Engineer: The target is an ATPase from Cytophagales, possibly just one domain, and the site spans a helical surface and neighbouring acidic loops.

Target: MENTYPTIVAAVTGIISKNKGVKRSAILVKDNLKELGLDQLDVVDLILAVEKKYHITIPDEVPVETVTDLARFVYTHAAA

Starting nanobody: QVQLVESGGGLVQAGGSLRLSCAASGSISRIFSMGWYRQAPGKQRELVAAIFASGRTDYADSVKGRFTISRDNAKNTVYLQMNSLKPGDTAVYYCNLVIRSRGTADVYWGQGTQVTVSS

Folding the sequences together gives this model.
Amino acid sequence: MENTYPTIVAAVTGIISKNKGVKRSAILVKDNLKELGLDQLDVVDLILAVEKKYHITIPDEVPVETVTDLARFVYTHAAA
Amino acid sequence: QVQLVESGGGLVQAGGSLRLSCAASGSISRIFSMGWYRQAPGKQRELVAAIFASGRTDYADSVKGRFTISRDNAKNTVYLQMNSLKPGDTAVYYCNLVIRSRGTADVYWGQGTQVTVSS
């Protein structure tokens, strides 16, 4: 599997499910991290896990509010 | 090495207002976020409000529209303006600071300030 947008979405979803205990089906319905029950600390942990997995750096100035925000950033920055 | 000092708590009647302050001092570098959590007796600590380096703010649904988080970057100080207070807002409020470094994040907590809302 390559770093396609759907595979990145699946990976981010998996990290959230594993770390927060949120079911994957709930993440597919709700894209917003706050609505999924992630607080500020959960968001920083998610960002760190994604940075480690894809060997990228996500600047603090990049707003991360949704799974889509994070997946889009990874898609545009990792496969290079 | 990083110290957080909260102030502004106290006793207030329902419908009243309070403003909490949290000043960060010490070796402060790349701030990812600052925020406020609260914990009532017998309950889990919950996020009240956070402000991120990106400018994003998050609020608990129970306080949205009543509380406002703000930050003074020159003073490394975060504020929580609490309006239309309810007895259910009674809790110890903790300041929180997240500093990011290479591949890690350090989380700092204040000692807490009591907010009591009487009916």

Analyst: All structures and outcomes here are computed predictions, untested by experiment. Numbering runs sequentially along each chain, without an antibody scheme. Substituted residues are always the binder's, and the partners they touch are the target's.

Engineer: Take serine in place of Phe32, leucine in place of Ala50 and arginine in place of Gly103. Phe32 rests on Val44, Ile47 and Asp60, Ala50 meets Gln40, and Gly103 grazes Leu48. Would I regret ordering this?

Analyst: Probably; predicted binding is far worse, with no reliable pose. Lost aromatic packing or crowding at Gln40 may be responsible.

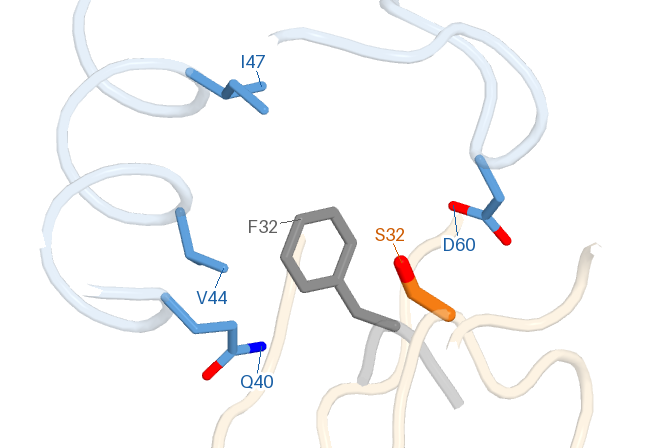
Serine in place of Phe32 near Val44, Ile47 and Asp60, with the old side chain gray, the new orange and target residues blue. Throughout, dashed lines are the polar contacts of just the one model drawn; only those that persist from model to model count as bonds in the text.

Engineer: Arg100 touches Val44, forms salt bridges with Glu51 and Asp60, and hydrogen-bonds to Ile58's backbone; Val107 contacts Leu41. Do serine and phenylalanine, respectively, make a better or worse binder?

Analyst: A far worse one, with no dependable placement predicted. Serine presumably cannot replace arginine's reach and charge.

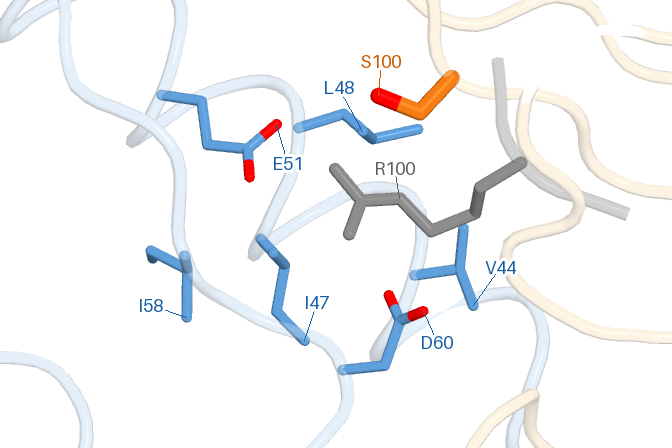
Serine in place of Arg100, near Glu51 and Asp60.

Engineer: Arg30 pairs with Asp60, Ser33 hydrogen-bonds to Gln40, and Ala50 touches it. Do tyrosine, glutamine and leucine, respectively, reduce affinity?

Analyst: Yes, predicted affinity falls sharply and the pose is uncertain. Both Leu50 designs fare badly, suggesting little room around Gln40.

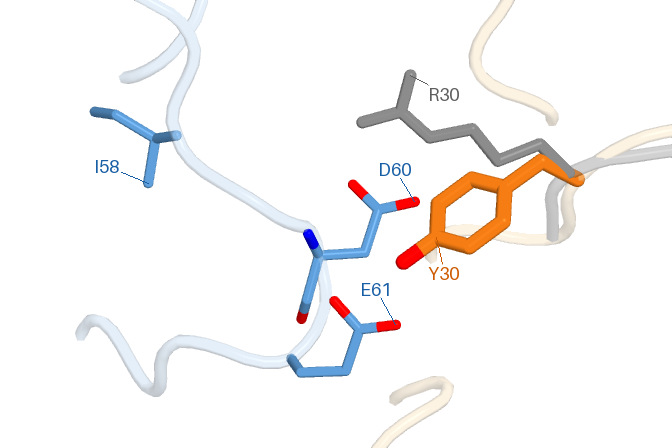
Tyrosine in place of Arg30, overlaid on the earlier pose near Asp60.

Engineer: Would I regret histidine in place of Arg30, arginine in place of Tyr59 and alanine in place of Val98? The originals contact Asp60, Lys34 and Val44, respectively.

Analyst: Not really; predicted binding is comparable. His30 and Ala98 make only faint contact, but the binder gains packing elsewhere. Arg59 keeps the Lys34 hydrogen bond, which uses the binder's backbone. The working design stays.

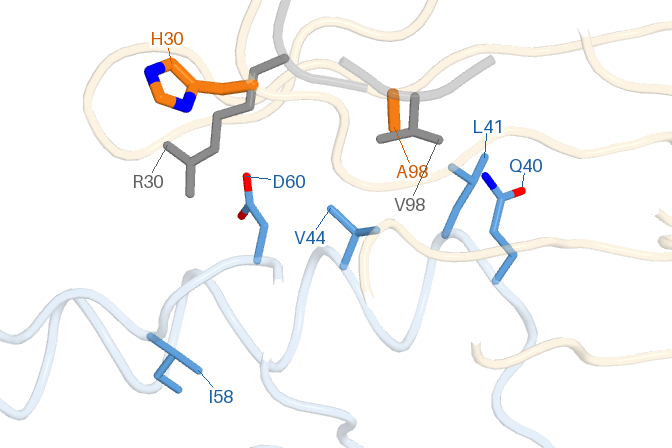
Alanine in place of Val98 and histidine in place of Arg30, near Val44 and Asp60.

Engineer: Arg56 touches Glu65 and hydrogen-bonds to Val64's backbone; the binder's Thr57 and Ser101 lack steady contacts. Better or worse with threonine, isoleucine and arginine, respectively?

Analyst: Better, as modelled, so this becomes the working design. Thr56 hydrogen-bonds to Glu65, while the binder's Ser54 gains a backbone bond to Asp60 and its Asp58 pairs with Lys34. The shorter threonine may let CDR2 settle closer.

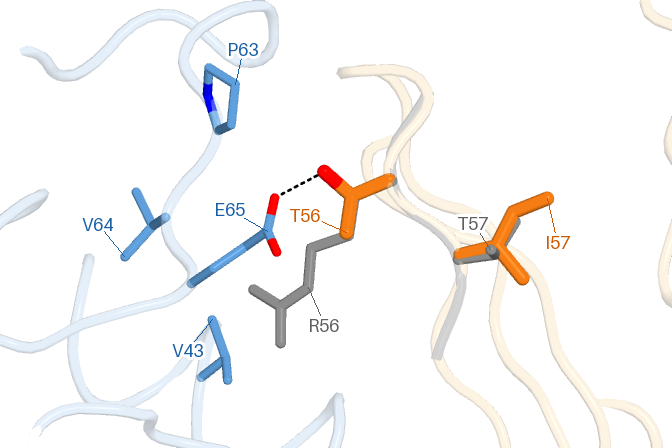
Threonine in place of Arg56 and isoleucine in place of Thr57, with Val64 and Glu65.

Engineer: Phe52 lies against Gln40, Ile31 brushes Asp60, and Gly103 grazes Leu48. Do leucine, methionine and asparagine, respectively, reduce affinity?

Analyst: Yes, computed affinity drops. All three contact only faintly, and the binder loses Ser33's hydrogen bond and Ala50's packing with Gln40. The ring may hold that glutamine in position.

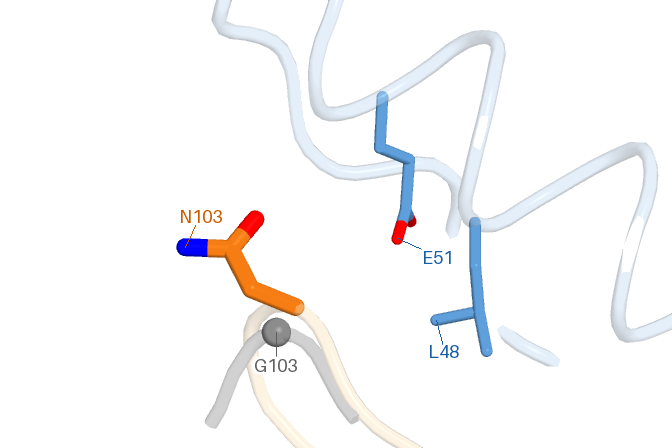
Asparagine in place of Gly103, near Leu48 and Glu51.

Engineer: Would I regret serine in place of both Met34, which has no steady contact, and Thr104, which skims Leu48?

Analyst: No, predicted binding improves, and both carry forward. Ser34 just reaches Gln40 and Ser104 still skims Leu48. The binder's Phe52 gains Val43, but other contacts disappear, leaving the improvement unexplained.

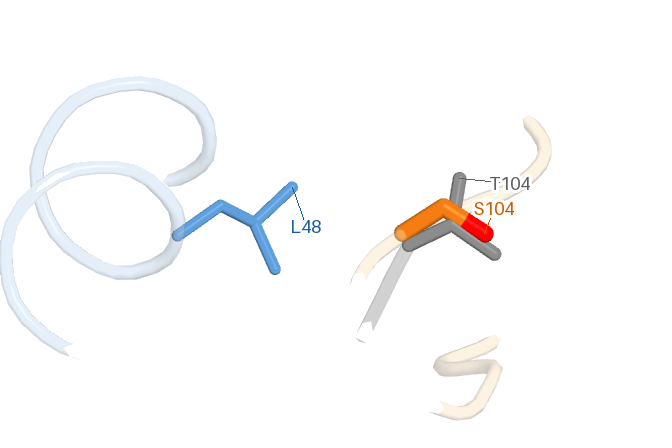
Serine in place of Thr104, near Leu48.

Engineer: Ala50 meets Gln40, Val98 meets Val44, and Gly103 grazes Leu48. Do arginine, tyrosine and glutamine, respectively, make a better or worse binder?

Analyst: Far worse in prediction, without a credible pose. Positions 50 and 98 probably lack room for such bulk.

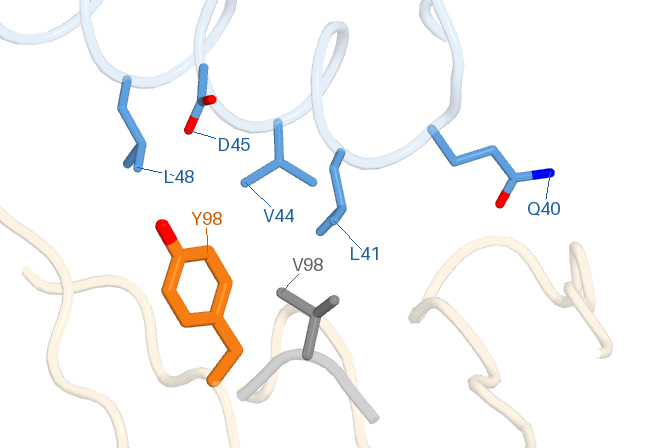
Tyrosine in place of Val98, near Gln40, Leu41 and Val44.

Engineer: The binder's Ser34 and Gly35 brush Gln40, and Arg100 bridges Glu51 and Asp60. Do leucine, tyrosine and isoleucine, respectively, reduce affinity?

Analyst: Yes, expected affinity drops steeply, and placement is unreliable. Lost salt bridges or crowding near Gln40 could each explain it.

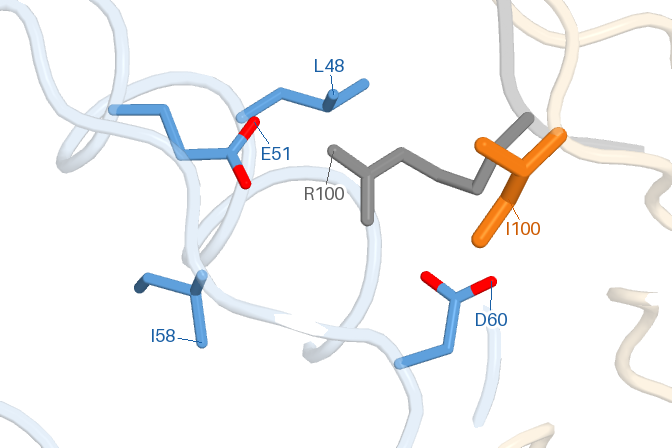
Isoleucine in place of Arg100, overlaid on the earlier pose near Glu51 and Asp60.

Engineer: Ala53 grazes Asp60, Ala105 skims Val44 and Leu48, and Val107 contacts Leu41. Would I regret arginine, glutamine and phenylalanine, respectively?

Analyst: Probably; modelled binding worsens. Yet Arg53 pairs with Glu61, Gln105 hydrogen-bonds to Asp45, and Phe107 adds Val44. The binder loses Ser54's backbone bond and Phe52's Val43 contact, so the bulk may displace CDR2.

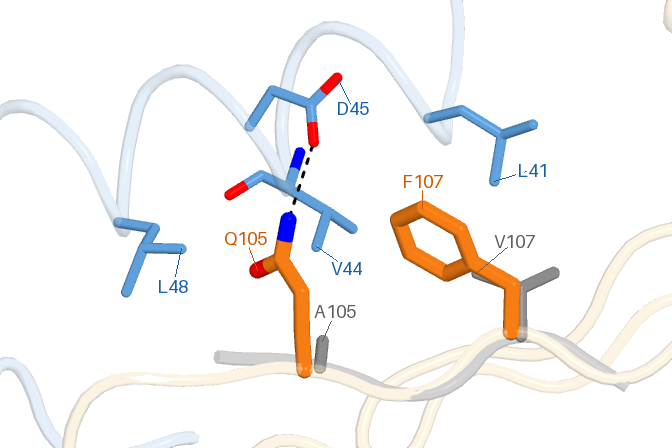
Glutamine in place of Ala105 and phenylalanine in place of Val107, near Leu41, Val44 and Asp45.

Engineer: Arg30 pairs with Asp60, Ser104 brushes Leu48, and Val107 meets Leu41. Better or worse with serine, threonine and isoleucine, respectively?

Analyst: Neither; predicted binding stays comparable, and none is kept. Ile107 preserves the Leu41 contact. Ser30 loses the salt bridge, suggesting it is dispensable.

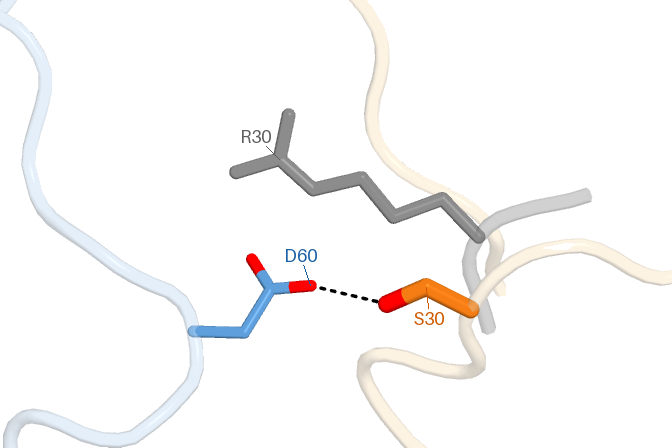
Serine in place of Arg30, near Asp60.

Engineer: Phe52 now contacts Gln40 and Val43, and Gly103 grazes Leu48. Does leucine in place of Phe52, with aspartate in place of Gly103, reduce affinity?

Analyst: Yes, greatly, by prediction. Leu52 scarcely reaches Gln40, and the binder's Ala50 again loses it. Asp103 only brushes Leu48, and its charge may be unwelcome near the target's Glu51.

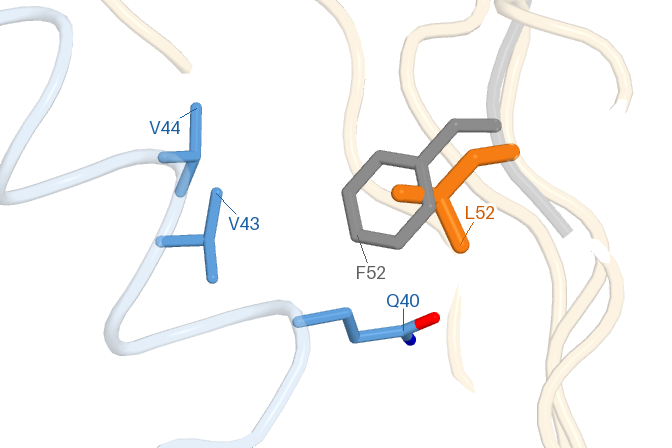
Leucine in place of Phe52, near Gln40 and Val43.

Engineer: Asp58 forms a salt bridge with Lys34, Arg100 bridges Glu51 and Asp60, and Ser104 skims Leu48. Would I regret asparagine, lysine and tyrosine, respectively?

Analyst: No, predicted binding improves, making this the working design. Lys100 keeps both bridges, bonds to Ile58's backbone and lies against Val44, Ile47 and Leu48. That fit plausibly helps, though it is not isolated. Asn58 touches Lys34 without a bridge, and Tyr104 only skims Leu48.

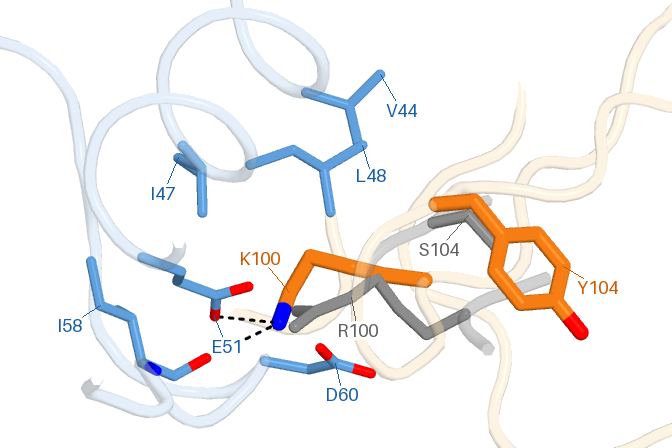
Lysine in place of Arg100 and tyrosine in place of Ser104, near Leu48, Glu51 and Asp60.

Engineer: Phe32 covers Val44, Ile47 and Asp60, Ser34 brushes Gln40, and Ala53 meets Asp60. Better or worse with tyrosine, methionine and serine, respectively?

Analyst: Worse, as computed. Ser53 bonds to Asp60's backbone, but Tyr32 loses Ile47 and the binder's Lys100 loses Val44. Tyrosine's hydroxyl may suit that hydrophobic patch poorly.

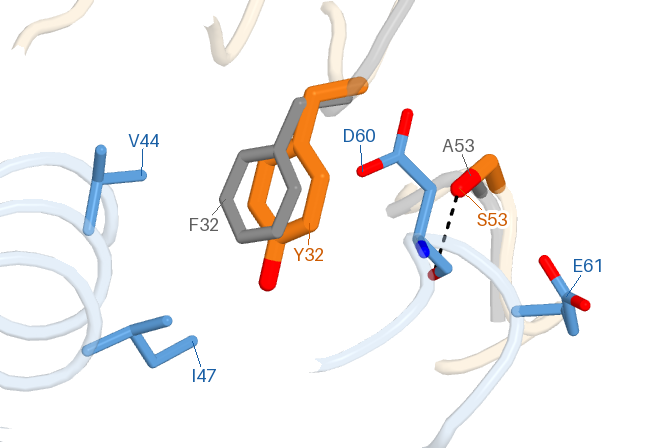
Tyrosine in place of Phe32 and serine in place of Ala53, near Ile47 and Asp60.

Engineer: Val98 rests on Val44, and Ala105 skims Val44 and Leu48. Do asparagine and phenylalanine, respectively, reduce affinity?

Analyst: Yes, modelled affinity falls sharply. Asn98 retains Val44, and Phe105 covers Val44, Ile47 and Leu48, but the binder's Lys100 loses the first two. The ring may compete for its space.

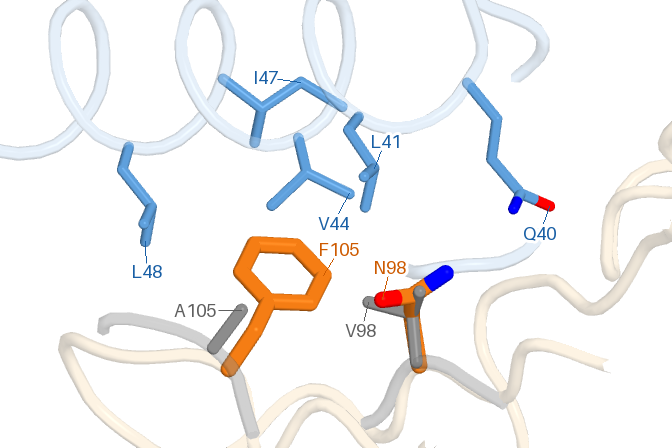
Asparagine in place of Val98 and phenylalanine in place of Ala105, near Val44, Ile47 and Leu48.

Engineer: Phe52 contacts Gln40, Ala53 meets Asp60, and Thr56 hydrogen-bonds to Glu65. Would I regret threonine, lysine and arginine, respectively?

Analyst: Probably; predicted binding is far worse. Arg56 pairs with Glu65, but Thr52 and Lys53 hardly make contact. Added charge apparently cannot replace lost packing.

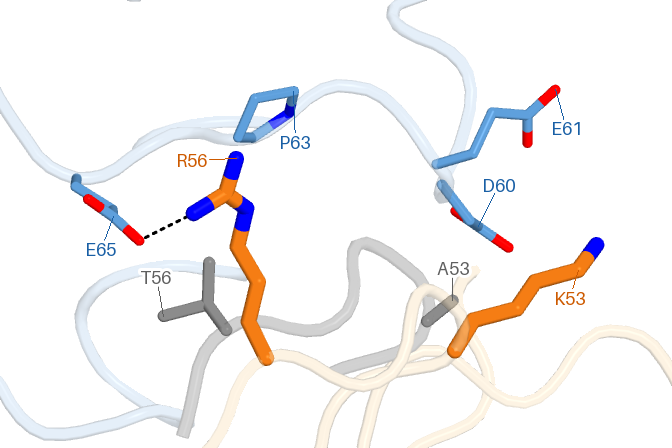
Arginine in place of Thr56 and lysine in place of Ala53, near Asp60, Glu61 and Glu65.

Engineer: Ile28 lacks steady contacts, Lys100 spans the hydrophobic patch and both acids, and Tyr104 grazes Leu48. Better or worse with leucine, arginine and threonine, respectively?

Analyst: Worse, by prediction. Arg100 keeps the polar contacts but loses Val44, Ile47 and Leu48, again suggesting lysine fits better.

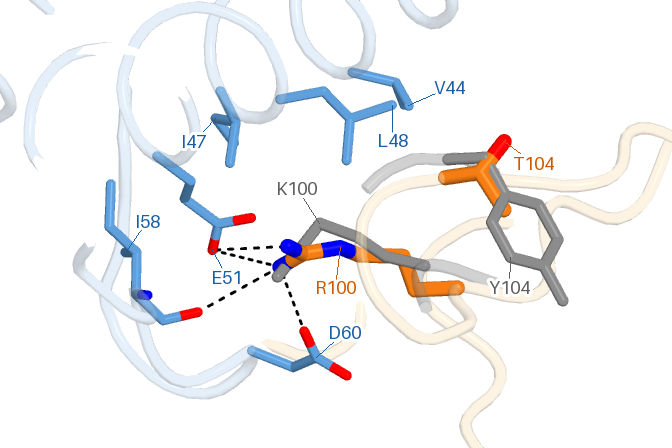
Arginine in place of Lys100 and threonine in place of Tyr104, near Val44, Ile47 and Leu48.

Engineer: Arg101 and Tyr104 both just brush Leu48. Do glycine and phenylalanine, respectively, reduce affinity?

Analyst: Yes, expected affinity drops greatly, with no trustworthy pose. Such light contacts do not explain it, though glycine might loosen CDR3.

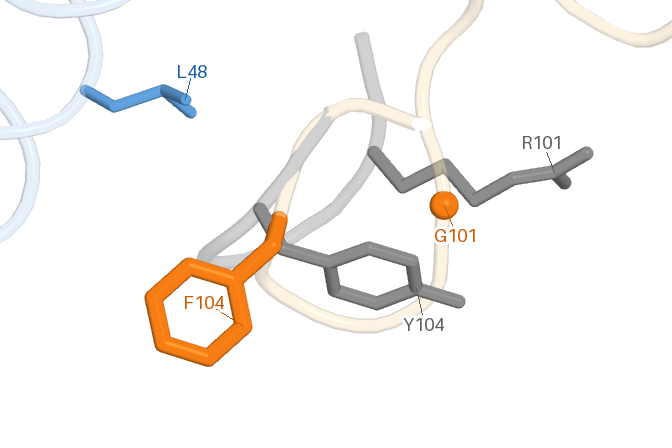
Phenylalanine in place of Tyr104 and glycine in place of Arg101, overlaid on the earlier pose near Leu48.

Engineer: Which design is best overall?

Analyst: The one carrying Ser34, Thr56, Ile57, Asn58, Lys100, Arg101 and Tyr104, with a confidently modelled interface and far better predicted binding than the start: QVQLVESGGGLVQAGGSLRLSCAASGSISRIFSSGWYRQAPGKQRELVAAIFASGTINYADSVKGRFTISRDNAKNTVYLQMNSLKPGDTAVYYCNLVIKRRGYADVYWGQGTQVTVSS

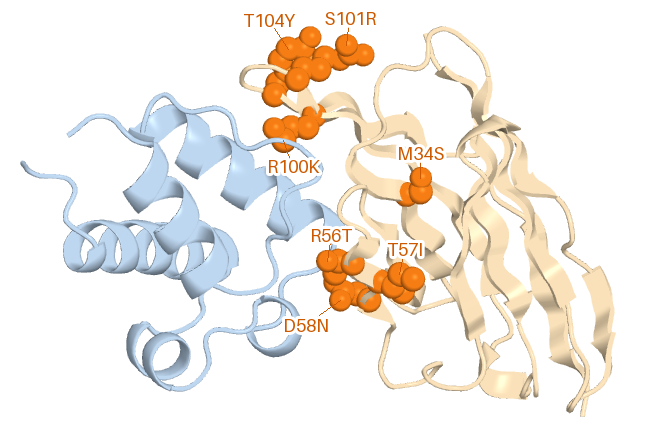
The final complex, target pale blue and binder pale orange, with changed side chains as orange spheres.

Engineer: What does this target want from a binder?

Analyst: The predictions favor a positive side chain at binder position 100, preferably lysine, crossing the target's Val44, Ile47 and Leu48 to reach Glu51 and Asp60. They favor phenylalanine at 32 and 52, threonine at 56 facing Glu65, and modest aliphatic residues at 98 and 107. The target's Gln40 sits against the binder's small Ala50, hydrogen-bonded by Ser33, Tyr37 and Asn96. Substitutions come in groups, so individual roles remain inferences, but the predictions argue against crowding Gln40, removing either phenylalanine, neutralizing position 100 or enlarging position 105.